User: The target is thioredoxin from the TACK group.

Target sequence: MNPDEVGELVRNRDYVVLDCWAPWCAPCHVLGAMLRDLAPKYPEITFARINVQRYPEFQERMEIFGLPTLLAWRKGKLVLRMPGVPDWRTLRSTLDDLVTGE

Starting minibinder: GLSRREAIRELREIRPEFPRETNALYGALLEEDEALRRAYERALRALGGRSPALEARFERKRQAIFEEAFEKDQRIQARTFARMREVLRRA

Co-folded model of the target and the binder:
Amino acid sequence: MNPDEVGELVRNRDYVVLDCWAPWCAPCHVLGAMLRDLAPKYPEITFARINVQRYPEFQERMEIFGLPTLLAWRKGKLVLRMPGVPDWRTLRSTLDDLVTGE
Amino acid sequence: GLSRREAIRELREIRPEFPRETNALYGALLEEDEALRRAYERALRALGGRSPALEARFERKRQAIFEEAFEKDQRIQARTFARMREVLRRA
């Protein structure tokens, strides 16, 4: 997904979770797998991924200083910036909070 | 103590170790997870169908290997930060 497509999702979807990754980043692939497993439990959330190695200007603009970084928007407002790989409990509660507005 | 130039040089030597260690750790986790999934798929074929008990066992094993990896990651981070703090203290 490219930065313009991310912008469109953020404007048009109530809940967007963006997985920021790079091909060399093994932890990124782990987070990607965790999100893929959880996504069916959150039909309200639009899950997307962006390869920041391809879009270094996006990485700089969004101030992504480490990988992976999970970003989340609620109704167009950025409400989460989470670097690193969370454990399962933290990831589930993060997604729960996003859809409940807490 | 260290001069500013010396501190910067030492910090630059510490930073590459973090990506190497974490990539090795999570690379190993990805391999373990794949092996576990293949073993689960073989067990399903031998059983001839799905089983809640077999699925629960797979999920417990998977959670355990992820939790172990997260604990190791925490130790890598703590060691890396301790080394960086020591360089800054000496500067």

Expert: All structures and changes in binding described here are computed predictions; none comes from a measurement.

User: The first trial is F66Q. In the binder's second helix, Phe66 packs against target Val30, Met34 and Trp88. What happens?

Expert: The mutation is predicted to diminish binding, and no reliable pose emerges. Polar glutamine probably cannot replace an aromatic ring on this greasy patch. The starting design remains the reference, the best design so far.

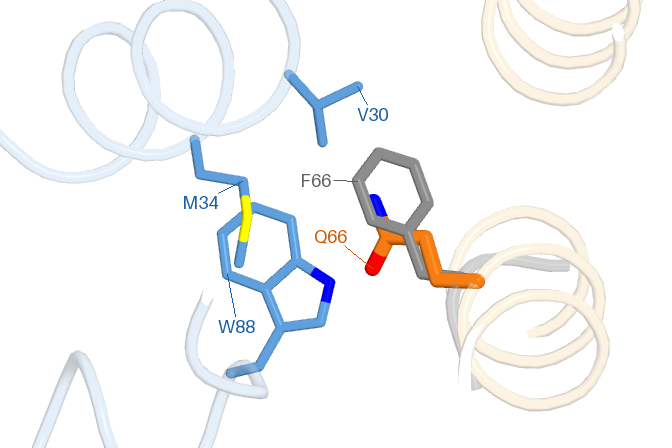
F66Q is overlaid on the reference pose beside target Val30, Met34 and Trp88, with the old side chain gray, the new one orange and target residues blue. Each close-up shows one of several predicted models, with close polar atoms joined by dashes; the text follows the consensus of the predictions, so the two can differ.

User: What about Y26Q/L30D, in the first helix? Binder Tyr26 rests on target Ala26, Pro27, Val30 and Val85, and binder Leu30 on target His29 and Val30.

Expert: This variant is expected to be a weaker binder, and its placement is uncertain. Both mutations put polar groups against a largely nonpolar surface, so either could be responsible.

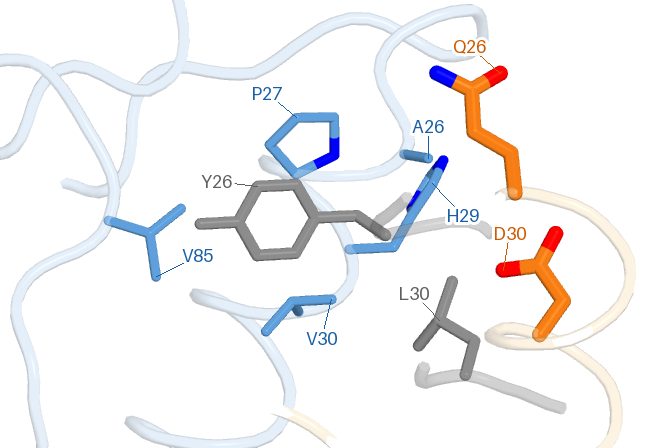
Y26Q/L30D is overlaid on the reference pose near target Ala26, Pro27, His29, Val30 and Val85.

User: Next is Q74R. Binder Gln74, in the second helix, makes no lasting contact with the target.

Expert: Q74R is predicted to boost binding and joins the reference. The arginine has no steady partner in this model either, so the contacts leave the gain unexplained.

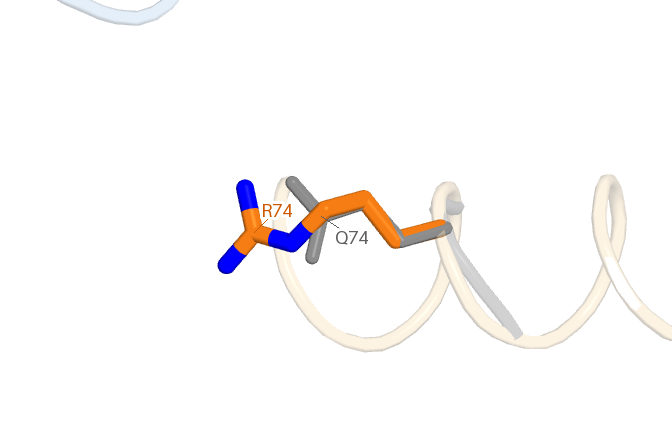
Q74R is shown with no target residue close enough to draw.

User: How does L29I/F70H fare? Binder Leu29 touches target Val30, while Phe70, in the second helix, lies against target Met34, Val85 and Asp87.

Expert: The pair is predicted to be strongly deleterious, with no dependable pose. Histidine is more polar than phenylalanine and may cover the methionine poorly, while isoleucine's branching may alter the fit. Their effects cannot be separated.

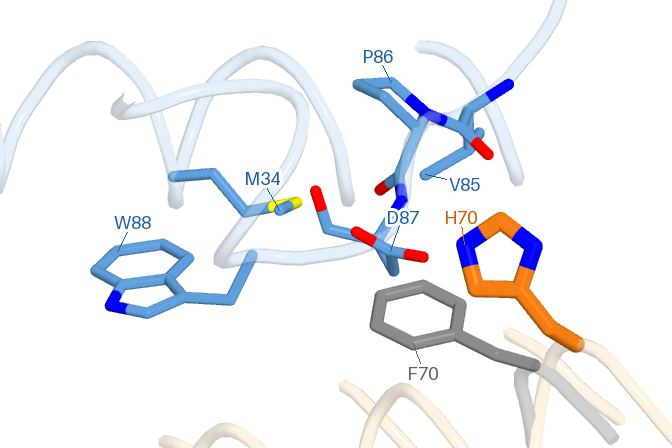
F70H is shown with target Met34, Val85, Pro86, Asp87 and Trp88.

User: And N23I/Y26G? Binder Asn23, in the first helix, hydrogen-bonds to the backbone of target Trp24 and Ala26 and packs on that alanine. Binder Tyr26 covers the patch around target Pro27.

Expert: The variant is predicted to bind more weakly. It takes a different pose, with Ile23 against target Pro23 and Trp24, and Gly26 only grazing target Ala26 and His29. Losing both the hydrogen bonds and the ring plausibly removes what held the helix in place.

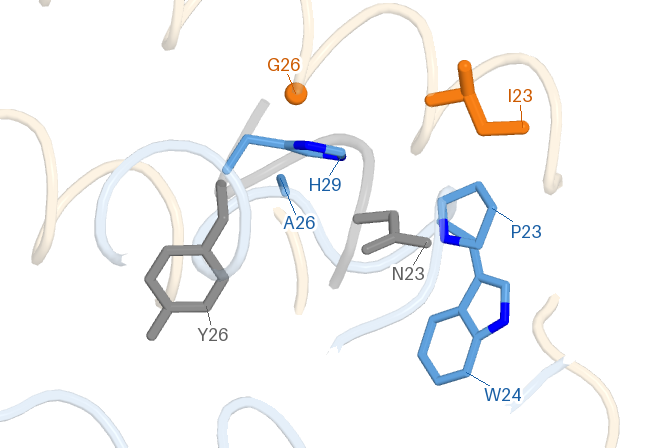
N23I/Y26G is shown with the old binder overlaid on the new pose, near target Pro23, Trp24, Ala26 and His29.

User: N23F/L30V changes that same backbone-bonding asparagine, along with binder Leu30, which in this reference touches target Ala26, His29 and Val30.

Expert: Together they are predicted to destabilize the complex greatly, and no convincing pose is found. Phenylalanine's side chain cannot form those hydrogen bonds, and valine has less reach than leucine. Either may contribute.

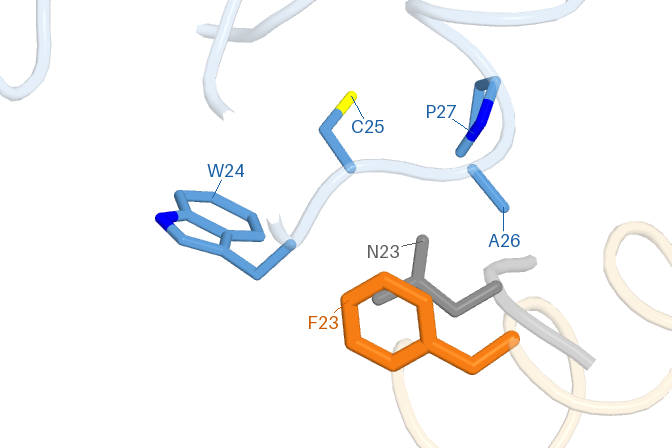
N23F is overlaid on the reference pose beside target Trp24, Cys25, Ala26 and Pro27.

User: What does T22F/R62H do? Binder Thr22 just brushes target Pro27, and Arg62, in the second helix, forms a salt bridge with target Asp37.

Expert: It is predicted to diminish binding sharply, leaving the pose unresolved. Histidine is shorter and mostly uncharged, so it would probably lose the bridge, though the bulky Phe22 might also interfere.

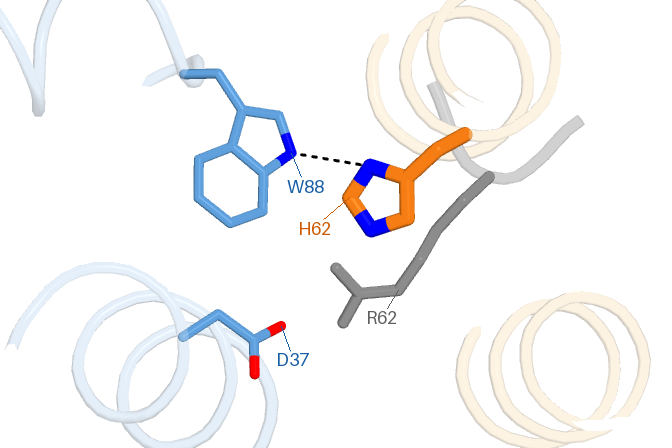
R62H is shown with target Asp37 and Trp88.

User: Then what of R62I alone, replacing the binder arginine that pairs with target Asp37?

Expert: A much weaker binder is expected, again without a trustworthy pose. This trial isolates position 62, and suggests that a nonpolar side chain cannot make up for the charge pair.

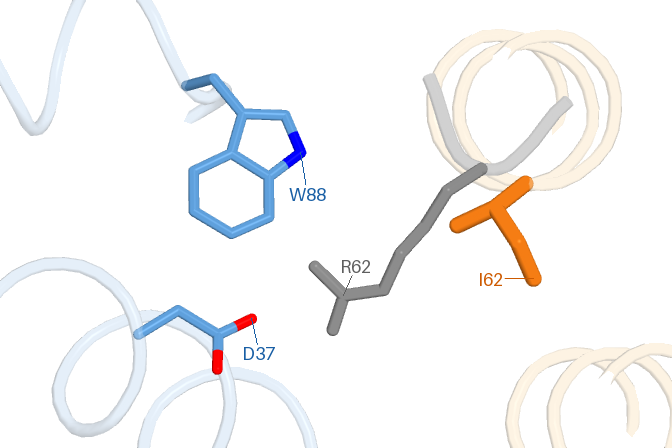
R62I is shown beside target Asp37 and Trp88.

User: R62E puts a different charged residue opposite target Asp37. How does that compare with the reference?

Expert: It is predicted to bind far more weakly, with no reliable placement. Glutamate would face a like charge. Histidine, isoleucine and glutamate all lack arginine's long, positive side chain, which is probably what this spot needs.

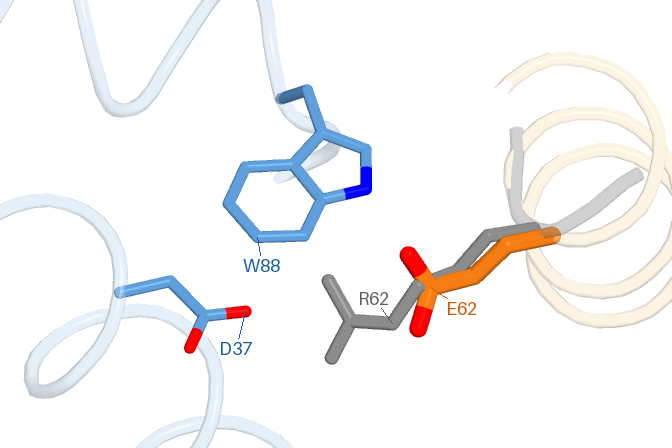
R62E is shown near target Asp37 and Trp88.

User: Now Y26W, where the binder's tyrosine sits on target Ala26, Pro27, Val30 and Val85.

Expert: The mutation is predicted to be highly deleterious, and the model settles on no clear pose. Being aromatic is apparently not enough: the larger indole may not fit where tyrosine does.

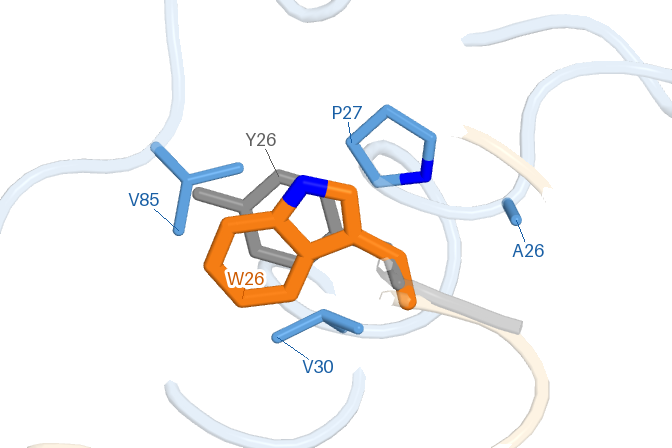
Y26W is shown with target Ala26, Pro27, Val30 and Val85.

User: What about N23R, replacing the binder asparagine that bonds to the backbone of target Trp24 and Ala26?

Expert: This is predicted to be neutral, so the reference keeps Asn23. The arginine only skims target Ala26, and the pose shifts. Binder Tyr26, Leu30 and Phe70 lose touch with target Val85, Ala26 and Met34, respectively. Meanwhile binder Arg62 packs on target Trp88, and binder Gln63 packs against and hydrogen-bonds to target Asp87. Those gains may offset the losses.

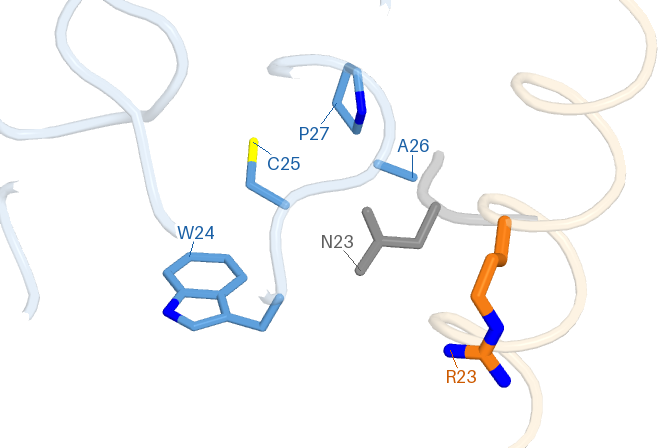
N23R is shown with target Trp24, Cys25, Ala26 and Pro27.

User: Y26F/L30K changes the binder tyrosine and leucine that share target Ala26 and Val30. What is the result?

Expert: The pair is predicted to destabilize the complex severely, and the pose is uncertain. Lysine brings a charge to a mostly nonpolar contact, while phenylalanine drops only a hydroxyl. Lysine seems the likelier cause, but neither is tested alone.

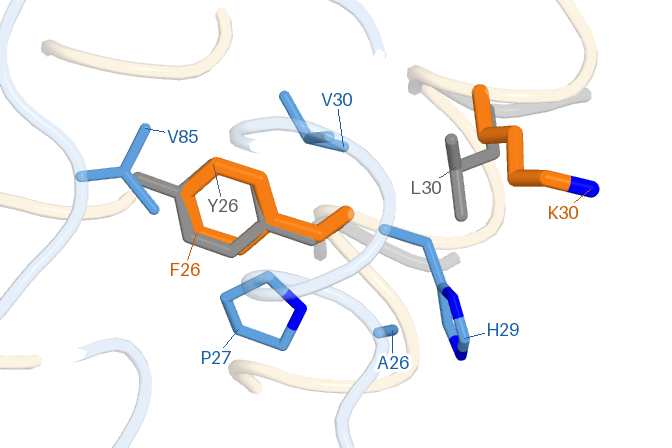
Y26F/L30K is shown with target Ala26, Pro27, His29, Val30 and Val85.

User: Next is F58Y/Q63H, in the second helix. Binder Phe58 has no steady target contact, and Gln63 grazes target Trp88.

Expert: This variant is predicted to bind more tightly and becomes the reference, retaining Q74R. Tyr58 still has no steady partner and His63 still only grazes the tryptophan, so their contacts do not account for the gain.

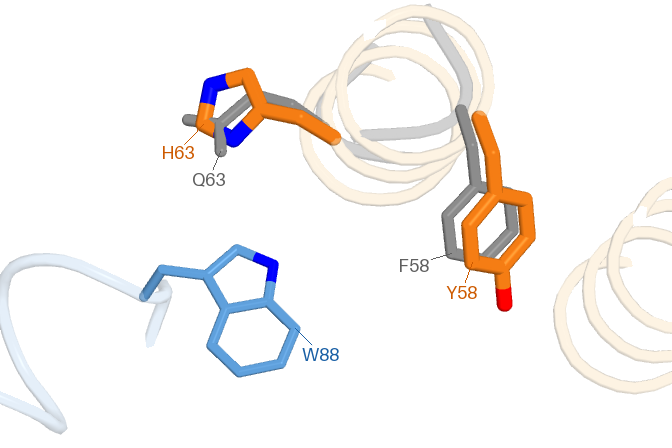
Q63H and F58Y are shown with target Trp88.

User: How about F70E/R74Y? In this reference, binder Phe70 packs on target Met34, Asp87 and Trp88, and binder Arg74 now forms a salt bridge with that aspartate.

Expert: It is expected to be a far weaker binder, with no credible pose. The mutations remove a packing ring and a positive charge while placing an acid near target Asp87. Any of these could matter.

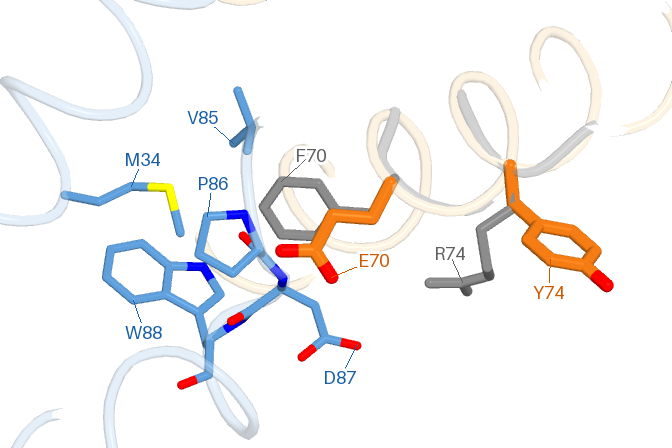
F70E/R74Y is overlaid on the reference pose near target Met34, Val85, Pro86, Asp87 and Trp88.

User: And F66S/E67P? Binder Phe66 now rests on target Met34 and Trp88, while Glu67 lightly touches target Asp87 and Trp88.

Expert: These mutations are predicted to diminish binding greatly, and no pose is dependable. Serine would leave the nonpolar patch uncovered, and proline could disrupt the helix itself.

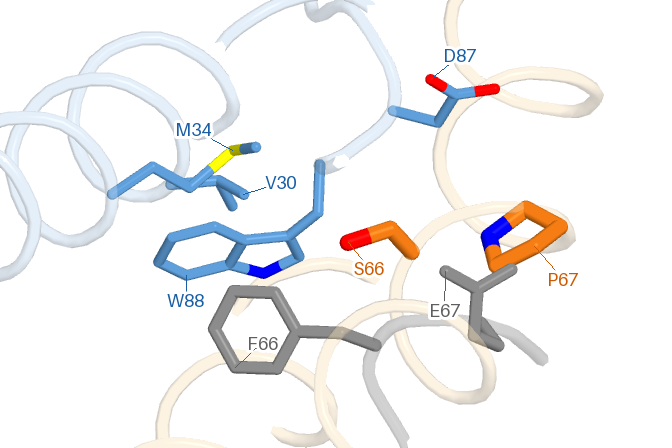
F66S/E67P is shown with target Val30, Met34, Asp87 and Trp88.

User: F66V/E67F puts nonpolar residues at those same binder positions facing target Trp88. What then?

Expert: Much weaker binding is predicted, with the placement again unclear. Valine may be too short to fill in for Phe66, and a ring next door does not rescue the variant. That fits a need for both bulk and hydrophobicity at 66, although Phe67 could carry its own cost.

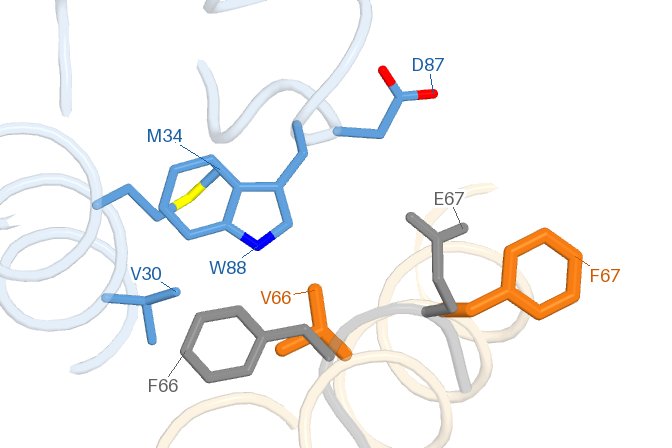
F66V/E67F is shown beside target Val30, Met34, Asp87 and Trp88.

User: What about S3T/E34R? Binder Ser3 is in a loop and binder Glu34 in the first helix, neither in steady contact with the target.

Expert: Binding is predicted to stay about the same, and the reference stands. Neither new residue finds a lasting partner, which may explain why. Binder His63, Phe66 and Phe70 gain packing on target Trp88, Val30 and Val85, respectively, without a clear benefit.

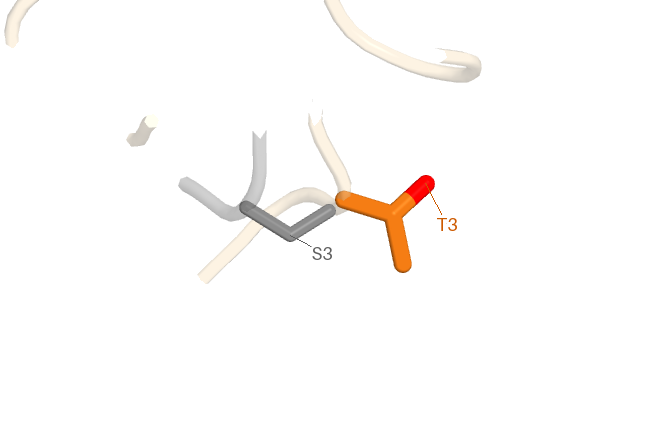
S3T is shown with no target residue near enough to draw.

User: Next comes P19I/Q77K. Binder Pro19 is in the first helix and Gln77 in the second, and neither touches the target consistently.

Expert: The pair is predicted to be beneficial and is carried into the reference. Ile19 brushes target Trp24, and Lys77 brushes target Val85. These light contacts may extend the interface, and replacing proline may steady the helix, but neither mutation can be credited alone.

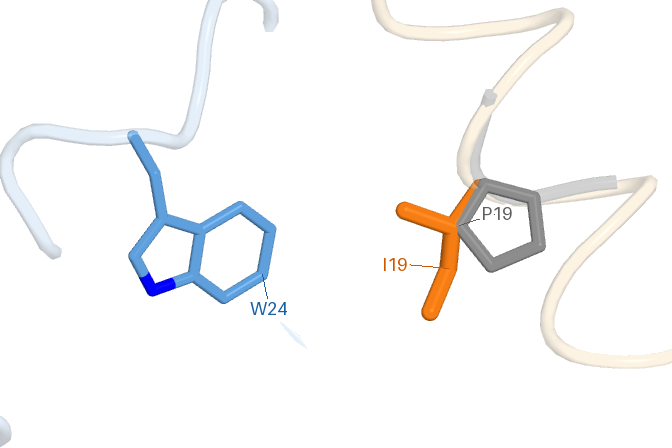
P19I is shown with target Trp24.

User: And R15K/E34R? In this reference, binder Arg15, in the first helix, hydrogen-bonds to the backbone of target Phe65. Binder Glu34 still has no steady partner.

Expert: The predicted effect is neutral, so neither mutation is kept. Lys15 makes only glancing contact with target Phe65, and Arg34 has no lasting contact. The backbone bond therefore seems dispensable.

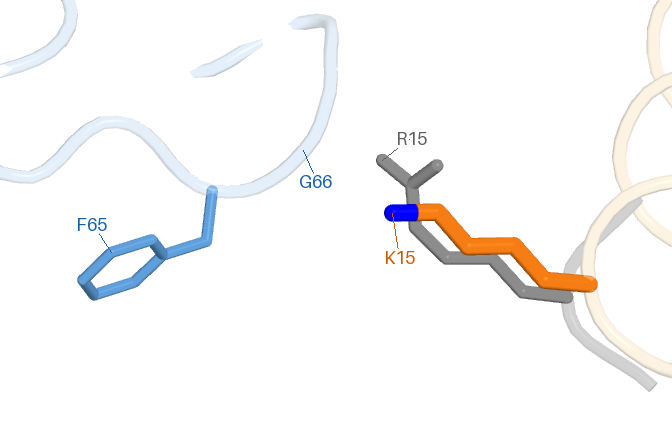
R15K is shown with target Phe65 and Gly66.

User: Which design is best overall, and what does this target want from a binder?

Expert: The best carries P19I/F58Y/Q63H/Q74R/Q77K. It is predicted to bind far more tightly than the start, with a confidently modelled interface.

Final sequence: GLSRREAIRELREIRPEFIRETNALYGALLEEDEALRRAYERALRALGGRSPALEARYERKRHAIFEEAFEKDRRIKARTFARMREVLRRA

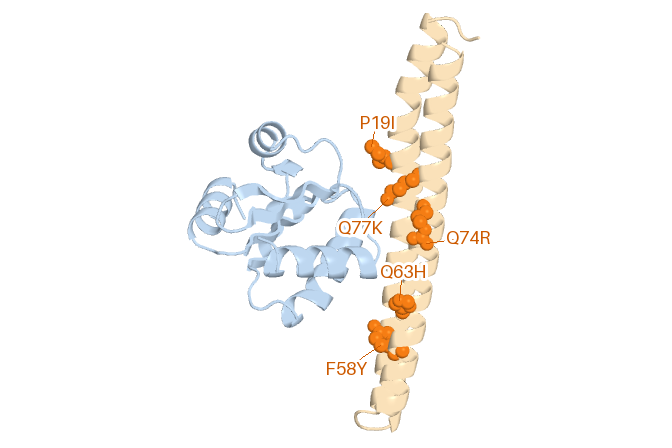
The final complex is shown with the target pale blue, the binder pale orange and side chains that differ from the start as orange spheres.

The predictions favor a nonpolar core flanked by positive charges. Binder Tyr26, Leu29 and Leu30 cover the area around target Val30, while binder Phe66 and Phe70 lie on target Met34 and Trp88. Tyrosine at 26 and phenylalanine at 66 are supported by single mutations; the evidence for the leucines and Phe70 comes from pairs.

At the flanks, the predictions strongly favor binder Arg62 opposite target Asp37, and also favor Arg74, which pairs with target Asp87 in the final model. Binder Arg15 and Asn23 bond to the target backbone, but lysine and arginine, respectively, appear tolerated there.

The modelled gains all come from positions with little or no prior contact. The predictions favor refining that periphery while avoiding smaller or more polar core residues, tryptophan at binder position 26, and loss of the positive charge at 62.